Target: Ubiquinone menaquinone biosynthesis methyltransferase UbiE from Fusarium (the sequence may be one domain of it): MSFAPKSTTTEHFNKIADKYEAATGGATRQLAQHAISSIADLKLMTSQSKILDNACGTGIVTDIIVKLGIQPEIHAIDVAENMVNIARDRFSPHPNVHTAVMPGEELSFPDDTFTHSIVSLGIMYFTDPDKGAREIARTLHPDGVAVITDSYLFVISSKPGLY

Starting design, a 71-residue minibinder: MLKDYKKITVTFKDGKYEVKIGGKILRLTIDEVLEFLKKKFPKITDKQLRIIRKLIENGFNKLIIYFKIPN

Co-folded model of the target and the binder:
Amino acid sequence: MSFAPKSTTTEHFNKIADKYEAATGGATRQLAQHAISSIADLKLMTSQSKILDNACGTGIVTDIIVKLGIQPEIHAIDVAENMVNIARDRFSPHPNVHTAVMPGEELSFPDDTFTHSIVSLGIMYFTDPDKGAREIARTLHPDGVAVITDSYLFVISSKPGLY
Amino acid sequence: MLKDYKKITVTFKDGKYEVKIGGKILRLTIDEVLEFLKKKFPKITDKQLRIIRKLIENGFNKLIIYFKIPN
């Protein structure tokens, strides 16, 4: 059994991700693009940004951000080990991308970690939406922004009025 | 860019939630905000309302809500 070179491995897992994306007719990427545009309008993404891709699936949100070329710190998490494996191998050439198997209801990050928190088409996968929302708020920097979407709803939110 | 969506802005100010709609500002409690959204968007689900409530309760004091309007 041999391991493919990094570029070949990335292309293999990009093809797997493309198959998942094609099954949705491209709708998942379009929604993710709108989510990213919405929070970037509210808070600019820079190389100092820390971004949570919550319920990341195959990594569509992360892929869009990587292609912007600004290289923020990205944490892509999902409960499904097979999804995280695809995302990890897909983004192995990108040292700014970190992947983990993690439920959105119980994040392993400190308080006030992220500048941008994104749940794209992930609301339906929270078994406990109350816990999910609490963890989004807890791990978001006081000046941070969050976007939470499904097919009908975009909620873009910020905390700058807390103080 | 989100032309198929209706936009509602909710901002916490002086102990109440200001909901801006069509140049009018309503000053509501959290329960009144959720009831307003329920009336405004008949297709909004209980799970979506629970997420919005919990964001507000956890210190998100400005929410820009887009909800898709079928035409």
């Amino acid at each position: 059994m041999s391991f493919a070179p990094k570029s070949t491995t990335t292309e293999h897992f990009n093809k797997i991700a493309d198959k998942y994306e094609a099954a949705t007719g491209g709708a998942t990427r379009q929604l993710a693009q709108h989510a990213i545009s919405s929070i970037a309008d509210l808070k600019l993404m820079t190389s100092q940004s820390k971004i949570l891709d919550n319920a990341c699936g195959t990594g569509i949100v992360t892929d869009i951000i990587v292609k912007l070329g600004i290289q923020p710190e990205i944490h892509a998490i999902d409960v499904a080990e097979n999804m995280v494996n695809i995302a990890r191998d897909r983004f192995s050439p990108h040292p700014n991308v970190h992947t983990a198997v993690m439920p959105g209801e119980e994040l392993s990050f400190p308080d006030d970690t992220f500048t941008h928190s994104i749940v794209s088409l992930g609301i339906m996968y929270f078994t406990d939406p109350d816990k999910g929302a609490r963890e989004i708020a807890r791990t978001l920097h006081p000046d941070g922004v969050a976007v939470i979407t499904d097919s009908y709803l975009f909620v873009i939110s910020s905390k700058p009025g807390l103080y | 860019m989100l032309k198929d969506y209706k936009k509602i802005t909710v901002t916490f100010k002086d102990g109440k939630y200001e909901v801006k709609i069509g140049g009018k500002i309503l000053r509501l409690t959290i329960d009144e905000v959720l009831e307003f959204l329920k009336k405004k968007f008949p297709k909004i689900t209980d799970k979506q309302l629970r997420i919005i409530r919990k964001l507000i309760e956890n210190g998100f004091n400005k929410l820009i809500i887009y909800f898709k309007i079928p035409n």

No binding was measured for anything described here; the structures and the effects of every change are computed predictions.

## Trial 1: N58W, K62M and F67M

This variant makes three swaps in the starting design. Asn58, on the binder's second helix, touches the target's Arg134 and Ala137. Lys62, on strand 4, pairs backbone to backbone with Ser158, and Phe67, further along that strand, rests against Tyr152 and Leu153.

N58W, K62M and F67M were evaluated together for their effect on binding to the target, and the predicted call is unfavorable, by a large margin. The starting design remains the current lead. The model no longer places any of the three new residues reliably, so there are no contacts to interpret. Trp is far bulkier than Asn and may fit poorly, but the trial can't separate the three swaps.

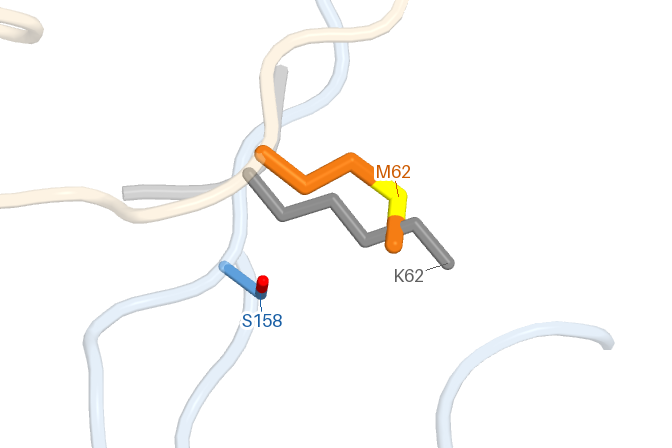
Close-up of K62M beside the target's Ser158, with the old side chain in gray, the new one in orange and the target's residues in blue. Here and below, any dashes link polar atoms that lie close in one sampled model; only those that persist from model to model count as bonds in the text.

## Trial 2: N58S, N61S and F67I

Two of those positions return with gentler swaps. Asn58 again starts against Arg134 and Ala137, and Phe67 against Tyr152 and Leu153. Asn61 pairs through its backbone with the target's Ser158.

The combination probably makes no difference to binding, according to the prediction, and the current lead stays. Ser58 only grazes Arg134 and Ala137, Ser61 keeps the backbone pairing, and Ile67 still rests on Tyr152 and Leu153. A likely reason for the level result is that Ile is nonpolar like Phe and holds the same two neighbors.

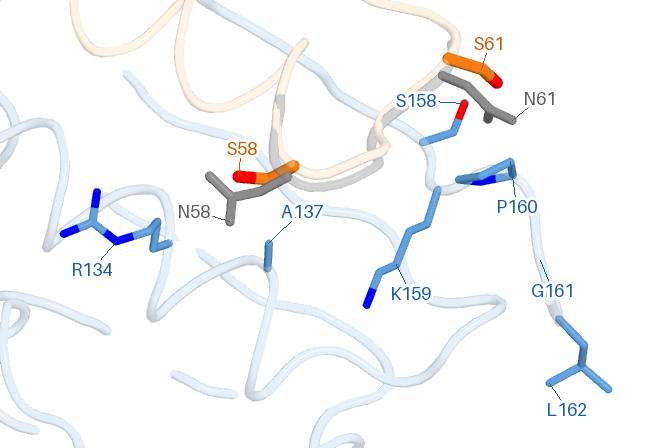
Close-up of N61S and N58S, with Arg134, Ala137 and Ser158 among the target residues drawn.

## Trial 3: K47Q, I52L and L55F

All three swaps fall on helix 2. Lys47's side chain hydrogen-bonds to the backbone of the target's Phe126 and lies against Pro129. Ile52 touches Leu153 and Val155, and Leu55 sits on Ile148.

The short version for this trio: likely worse binding, so the lead is unchanged. Gln47 loses the hydrogen bond and makes only slight contacts, while Leu52 keeps Val155 but drops Leu153. Phe55 actually reaches more of the target, adding Ala133 and Ile136. The losses at 47 and 52 may outweigh that gain, though the swaps aren't tested apart.

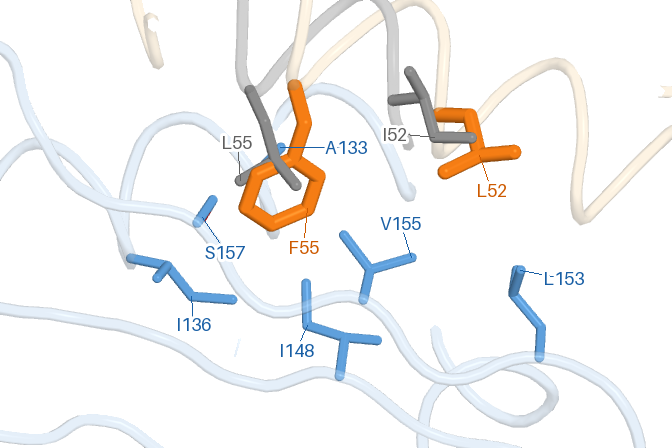
Close-up of L55F and I52L, with Ala133, Ile136, Ile148 and Val155 among the target residues drawn.

## Trial 4: Y5P, F60K and Y66W

Tyr5, on strand 1, leans on the target's Phe154. Phe60, in the loop before strand 4, fills a broad patch made by Ala137, Leu140, Ala146, Ser157, Ser158 and Lys159. Tyr66 pairs through its backbone with Phe154 and also covers Phe154 and Ile156 with its ring.

The three swaps together are predicted to be strongly unfavorable for binding, and the current lead holds. None of the new residues gets a dependable position in the model. F60K puts a positive charge in a largely nonpolar spot that also includes the target's Lys159, a plausible problem, but blame can't be divided among the three.

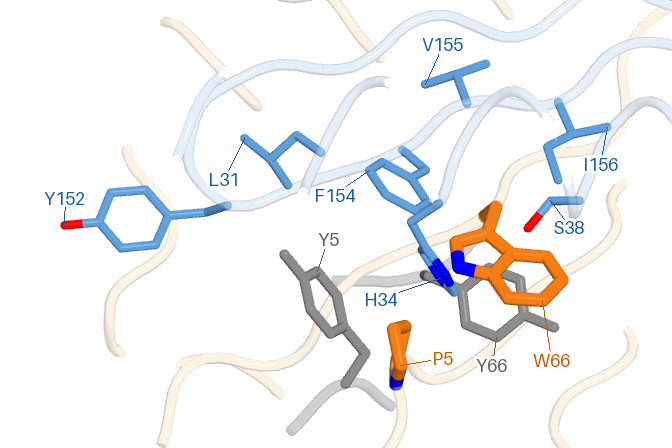
Close-up of Y66W and Y5P, with Phe154 and Ile156 among the target residues drawn.

## Trial 5: K68P

This is a single swap near the end of strand 4. Lys68 pairs backbone to backbone with the target's Tyr152 and also lies against it.

In terms of predicted binding, K68P is a step backward from the running best, which stays in place. Pro68 still touches Tyr152, but the backbone hydrogen bond is gone. Proline lacks the backbone N–H that other residues have, so it is poorly suited to strand pairing, and that probably explains the loss.

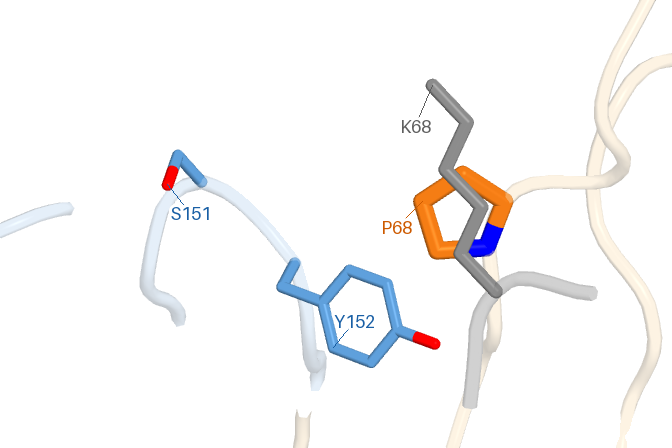
Close-up of K68P beside the target's Ser151 and Tyr152.

## Trial 6: F60I

Now Phe60 changes alone. In the lead, its ring touches six target residues: Ala137, Leu140, Ala146, Ser157, Ser158 and Lys159.

Put simply, F60I makes this binder stick to the target less tightly, by prediction, and the lead stays as it was. Ile60 keeps only Ala137 and Ser158. The binder's Leu55 picks up Ala133 and Ile136, while its Leu63 loses Val155. Ile is smaller than Phe and probably leaves part of the patch uncovered.

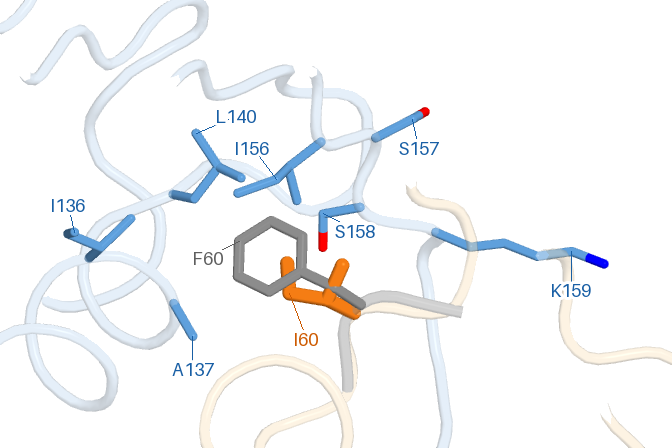
Close-up of F60I, with Ala137, Leu140, Ser157, Ser158 and Lys159 among the target residues drawn.

## Trial 7: L2Y, K47V and K54Y

Leu2, in the binder's opening loop, touches the target's His34. Lys47 holds the backbone of Phe126 and rests on Pro129. Lys54, on helix 2, lies against Asp130 and Ala133 but sits near Arg134, which has the same charge.

L2Y, K47V and K54Y were evaluated together for their effect on binding, and the predicted call is unfavorable; the lead is kept. Tyr2 gains hydrogen bonds to His34 and Ser38, and Tyr54 touches Ala133 and Arg134. Val47 retains Pro129 but, being nonpolar, can't replace the lysine's hydrogen bond. That may contribute, but the contacts don't settle the matter.

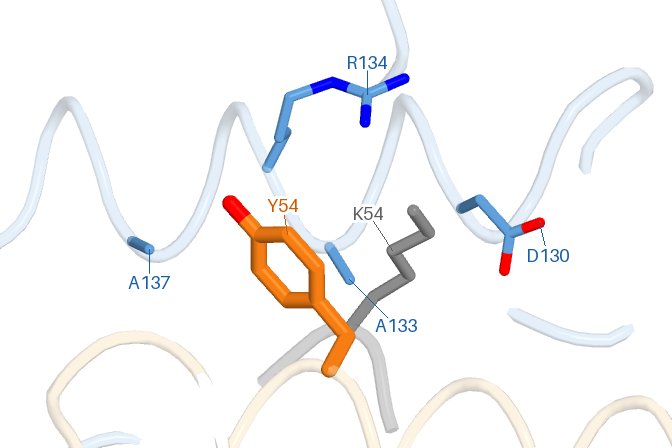
Close-up of K54Y, with Asp130, Ala133, Arg134 and Ala137 of the target drawn.

## Trial 8: F60L

Phe60 is swapped alone again, this time for Leu. The starting contacts are the same six-residue patch.

F60L probably makes no difference to binding, as the model sees it, and the lead isn't replaced. Leu60 holds five of the six neighbors, losing only Ala146. Leu63 lets go of Val155, while Met1 gains His34 and Leu55 gains Ala133. Leu seems to cover enough of this patch to stand in for the ring.

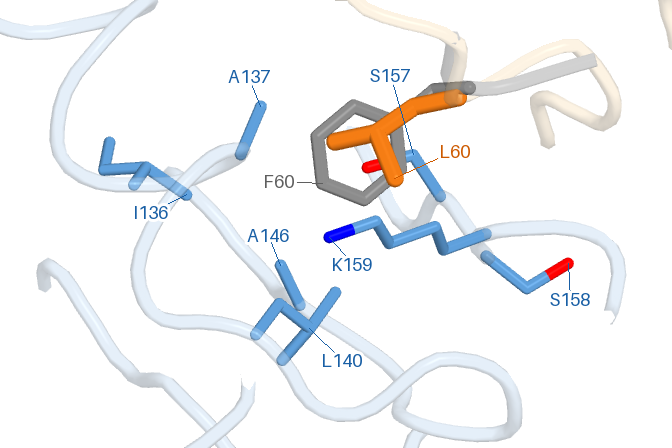
Close-up of F60L, with Ala137, Leu140, Ala146 and Ser157 among the target residues drawn.

## Trial 9: F60H and L63F

Phe60 changes once more, now alongside Leu63, a strand 4 residue whose side chain sits on the target's Val155.

The short version for F60H with L63F: likely worse binding, and no change of lead. His60 forms a hydrogen bond to Ser157 but loses Leu140 and Ala146. Phe63 keeps Val155 and adds Ser157, while Leu55 loses Ile148. His is more polar than Phe, which may suit this patch poorly, though the pair isn't split.

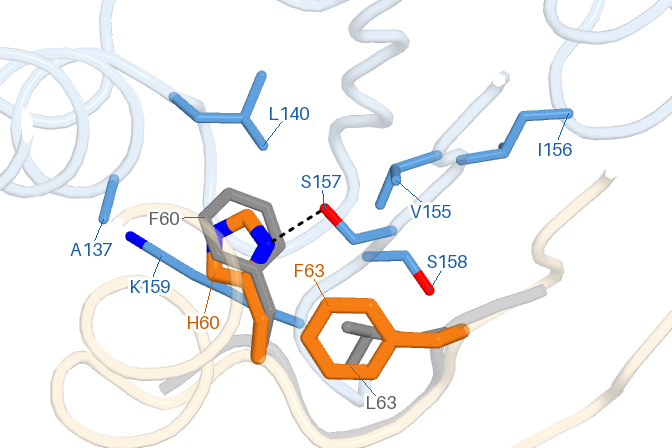
Close-up of F60H and L63F, with Ala137, Val155, Ser157 and Ser158 among the target residues drawn.

## Trial 10: K54V

Lys54 is swapped alone. It touches Asp130 and Ala133, with its positive charge close to that of the target's Arg134.

K54V is predicted to be favorable for binding, and this variant becomes the current lead. Val54 keeps Asp130 and Ala133 and now rests against Arg134 as well. Removing one of two like charges, while keeping a nonpolar side chain near Ala133, is the likely benefit.

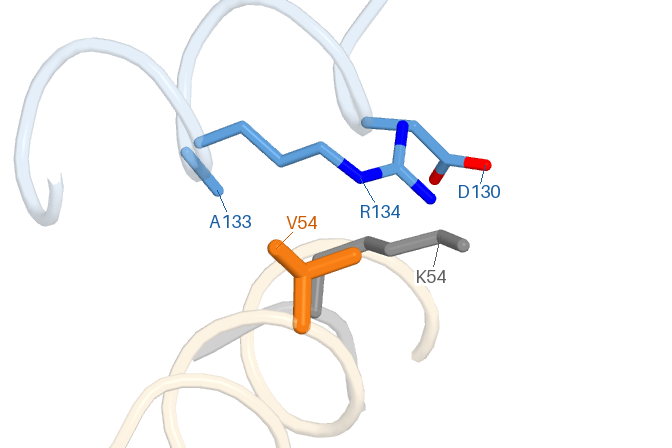
Close-up of K54V beside the target's Asp130, Ala133 and Arg134.

## Trial 11: L63A

Working from the K54V lead, this variant trims Leu63, which covers the target's Val155 from strand 4.

In terms of predicted binding, L63A is a large step backward from the running best, so the K54V design stays. Ala63 makes only faint contact with Val155, Ile156 and Ser157. Other binder residues also let go: Lys47 of Ile123, Arg50 of Pro129 and Ile52 of Val155. Ala is probably too small to fill the nonpolar space Leu occupies.

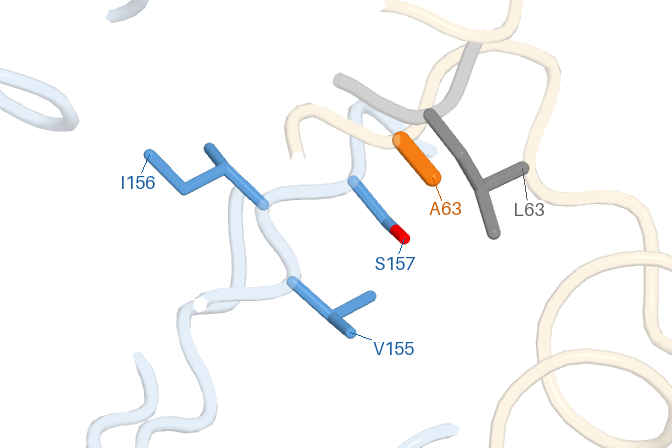
Close-up of L63A beside the target's Val155, Ile156 and Ser157.

## Trial 12: Y5R, F60I and K68P

Tyr5's side chain hydrogen-bonds to the backbone of the target's Ser151 in this lead. Phe60 covers its usual six neighbors, and Lys68 pairs through its backbone with Tyr152 while also touching it.

Put simply, the three swaps make this binder stick to the target less tightly, again by prediction, and the lead carries on. Arg5 finds no lasting partner, Ile60 keeps only Ser157 and Ser158, and Pro68 loses the backbone bond. F60I and K68P were each predicted to be harmful alone, so they probably weigh here too; the part played by Y5R is unclear.

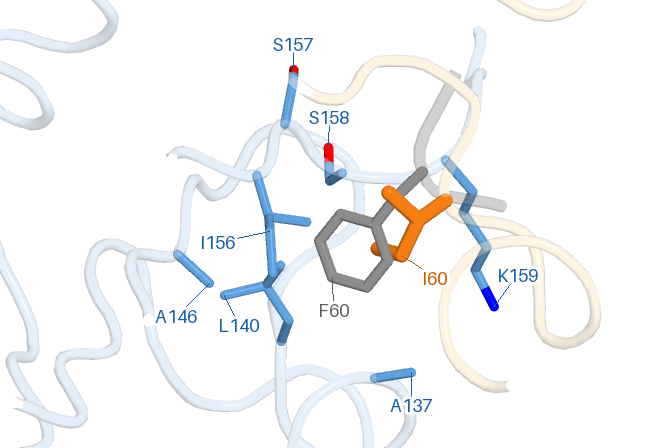
Close-up of F60I, with Ala137, Leu140, Ser157 and Ser158 among the target residues drawn.

## Trial 13: R50S and I65L

Arg50, on helix 2, forms a salt bridge with the target's Asp130 and lies against it and Pro129. Ile65, on strand 4, touches Val155.

R50S and I65L were evaluated together for their effect on binding, and the predicted call is favorable. This variant is the new current lead. Ser50 swaps the salt bridge for a hydrogen bond to Asp130, and Leu65 stays on Val155. Several contacts elsewhere disappear, while Lys43 gains Tyr152. The contacts don't explain the gain, and neither swap can claim it alone.

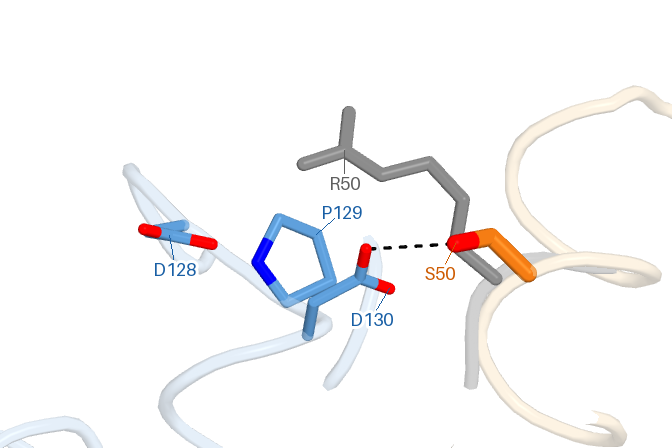
Close-up of R50S beside the target's Asp128, Pro129 and Asp130.

## Trial 14: Q48R

Gln48, on helix 2, hydrogen-bonds to the target's Asp150 and lies against Leu153.

Q48R probably makes no difference to binding, on the model's reckoning, and the lead stays. Arg48 forms a salt bridge with Asp150, keeps Leu153 and adds Tyr152. The opposite charges suit each other, but Gln already had a polar link to Asp150, which may be why the exchange comes out even.

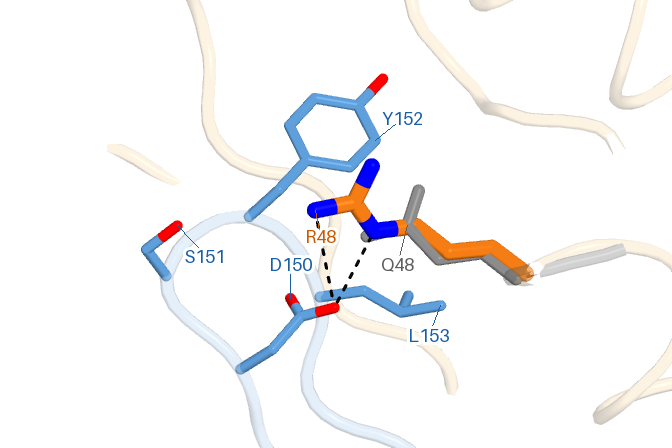
Close-up of Q48R beside the target's Asp150, Ser151, Tyr152 and Leu153.

## Trial 15: M1S and G59W

Met1, in the opening loop, rests on the target's His34. Gly59, in the loop just before Phe60, only brushes Lys159 and Pro160.

The short version for M1S with G59W: likely much worse binding, leaving the lead in place. Ser1 hardly meets His34, and Trp59 touches no more than Gly did. Nearby, Phe60 loses Ala146 and Asn61 loses its backbone bond to Ser158. A bulky Trp may disturb this tight region, but the two swaps aren't separated.

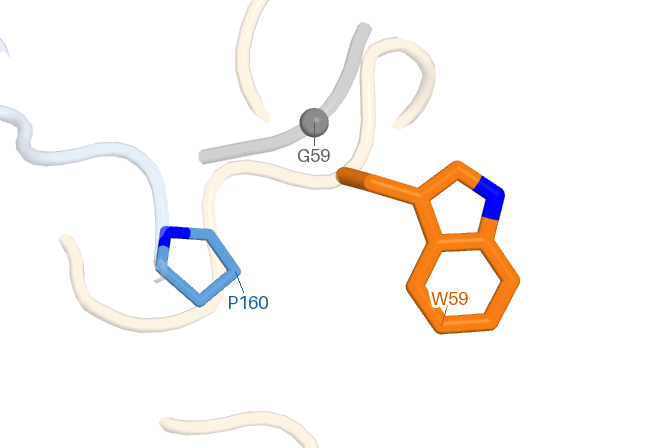
Close-up of G59W beside the target's Pro160.

## Trial 16: Y66A

Tyr66 changes alone. It pairs through its backbone with the target's Phe154, and its ring covers Phe154 and Ile156.

Y66A is predicted to be neutral for binding, and the lead is retained. Ala66 gives up the side-chain contacts but keeps the backbone hydrogen bond. The strand pairing probably matters more here than the ring.

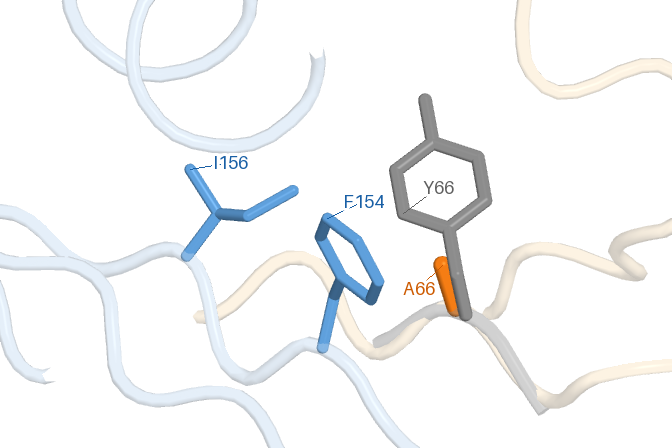
Close-up of Y66A beside the target's Phe154 and Ile156.

## Trial 17: M1Y, L55T and F67M

Met1 touches the target's His34, Leu55 sits on Ile148 from helix 2, and Phe67 rests on Tyr152 and Leu153 from strand 4.

In terms of predicted binding, this trio is a large step backward from the running best, which is kept. Tyr1 gains Leu31 beside His34, but Thr55 loses Ile148 and Met67 loses Tyr152. Thr is more polar than Leu and suits a nonpolar neighbor like Ile148 less well, a possible cause among three untested separately.

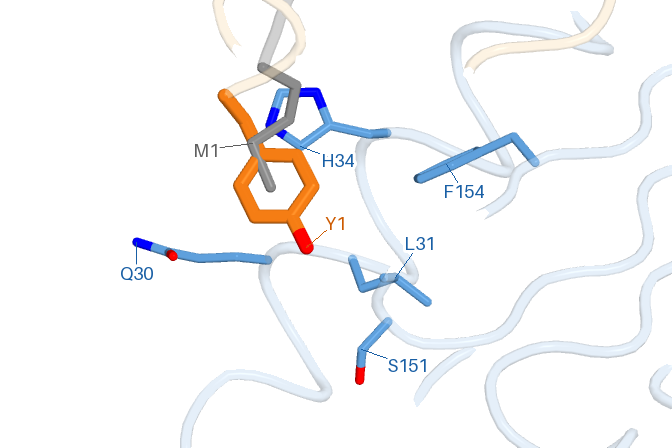
Close-up of M1Y, with Leu31 and His34 among the target residues drawn.

## Trial 18: M1H, Y5R and Q48R

Met1 starts on the target's His34, Tyr5 on Phe154, and Gln48 on Asp150 and Leu153, with a hydrogen bond to Asp150.

Put simply, the three swaps make this binder stick to the target more tightly, in the model's prediction, and the variant becomes the current lead. His1 stays on His34. Arg5's side chain hydrogen-bonds to the backbones of Ser151 and Tyr152 while still touching Phe154, and Arg48 forms its salt bridge with Asp150. Since Q48R alone was predicted neutral, the new bonds from Arg5 may help, though no variant isolates them.

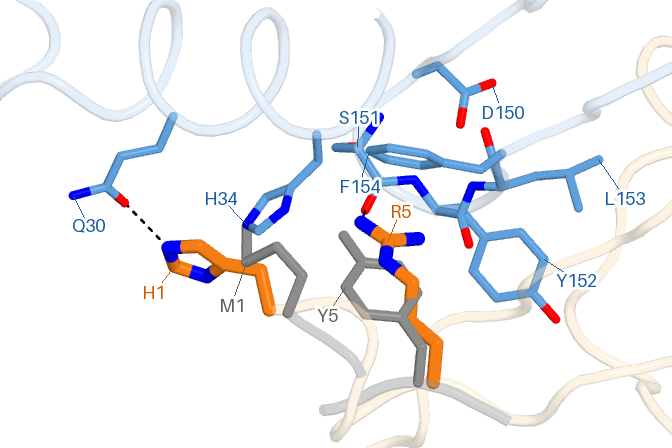
Close-up of Y5R and M1H, with His34, Ser151, Tyr152 and Phe154 among the target residues drawn.

## Trial 19: T9I and F60I

Thr9, on strand 1, has no steady contact with the target. Phe60 still covers its six-residue patch.

T9I and F60I were evaluated together for their effect on binding, and the predicted call is unfavorable, so the lead stands. Ile9 touches nothing steadily either, while Ile60 keeps only Ser157 and Ser158, and Leu63 loses Val155. The smaller side chain at 60 is the likelier culprit, as it was predicted to be harmful alone.

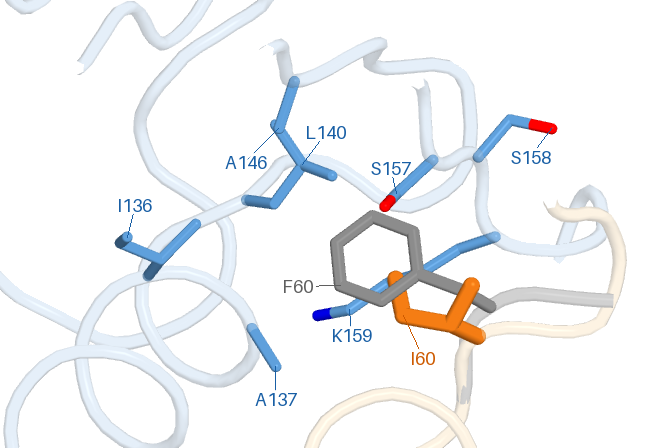
Close-up of F60I, with Ala137, Leu140, Ala146, Ser157 and Ser158 among the target residues drawn.

## The final design

The best design overall is the variant from trial 18. It differs from the start by M1H, Y5R, Q48R, R50S, K54V and I65L, and is predicted to bind far better.

Final design: HLKDRKKITVTFKDGKYEVKIGGKILRLTIDEVLEFLKKKFPKITDKRLSIIRVLIENGFNKLILYFKIPN

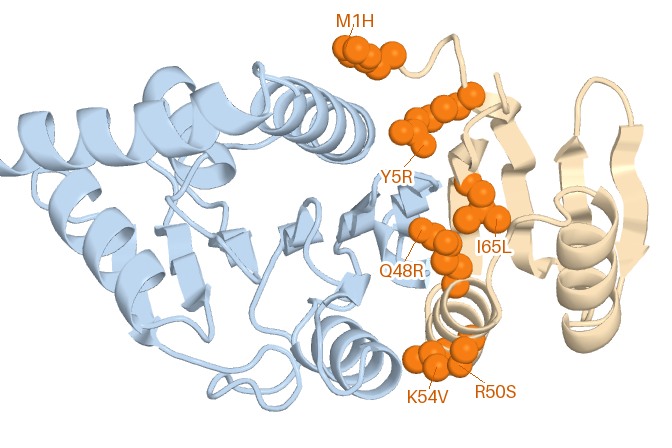
The whole final complex, with the target in pale blue, the binder in pale orange and the side chains that differ from the start shown as orange spheres.

## What this target wants from a binder

The predictions favor a binder whose strand 4 pairs with the target's strand from Tyr152 to Ser158. Residues 61, 62, 64, 66 and 68 make those backbone bonds. Proline at 68 is best avoided, while the side chain at 66 looks negotiable, since Ala holds level there.

Nonpolar side chains do much of the remaining work. Position 63 wants the size of Leu against Val155; Ala is predicted to be much worse. Position 60 wants Phe, or possibly Leu, over the patch from Ala137 to Lys159. Ile falls short there, and the variants with His or Lys also lose ground, though only alongside other swaps. Leu at 55 and Phe at 67 are sensible choices to keep. Ile at 67 appears in a variant that holds level, whereas Met appears only in poor combinations.

On helix 2, position 54 favors a small nonpolar residue such as Val over a positive charge beside Arg134. Position 48 needs a polar partner for Asp150, and Gln and Arg serve about equally. Ser at 50 and Leu at 65 arrive together in a better design, so their separate worth is unknown. The same caution applies to His at 1 and Arg at 5: Arg5 finds partners in the final design but none in an earlier, weaker variant.

Finally, the predictions give reason to be wary of Trp at 58 or 59. Both appear only in variants that fare much worse, though never alone.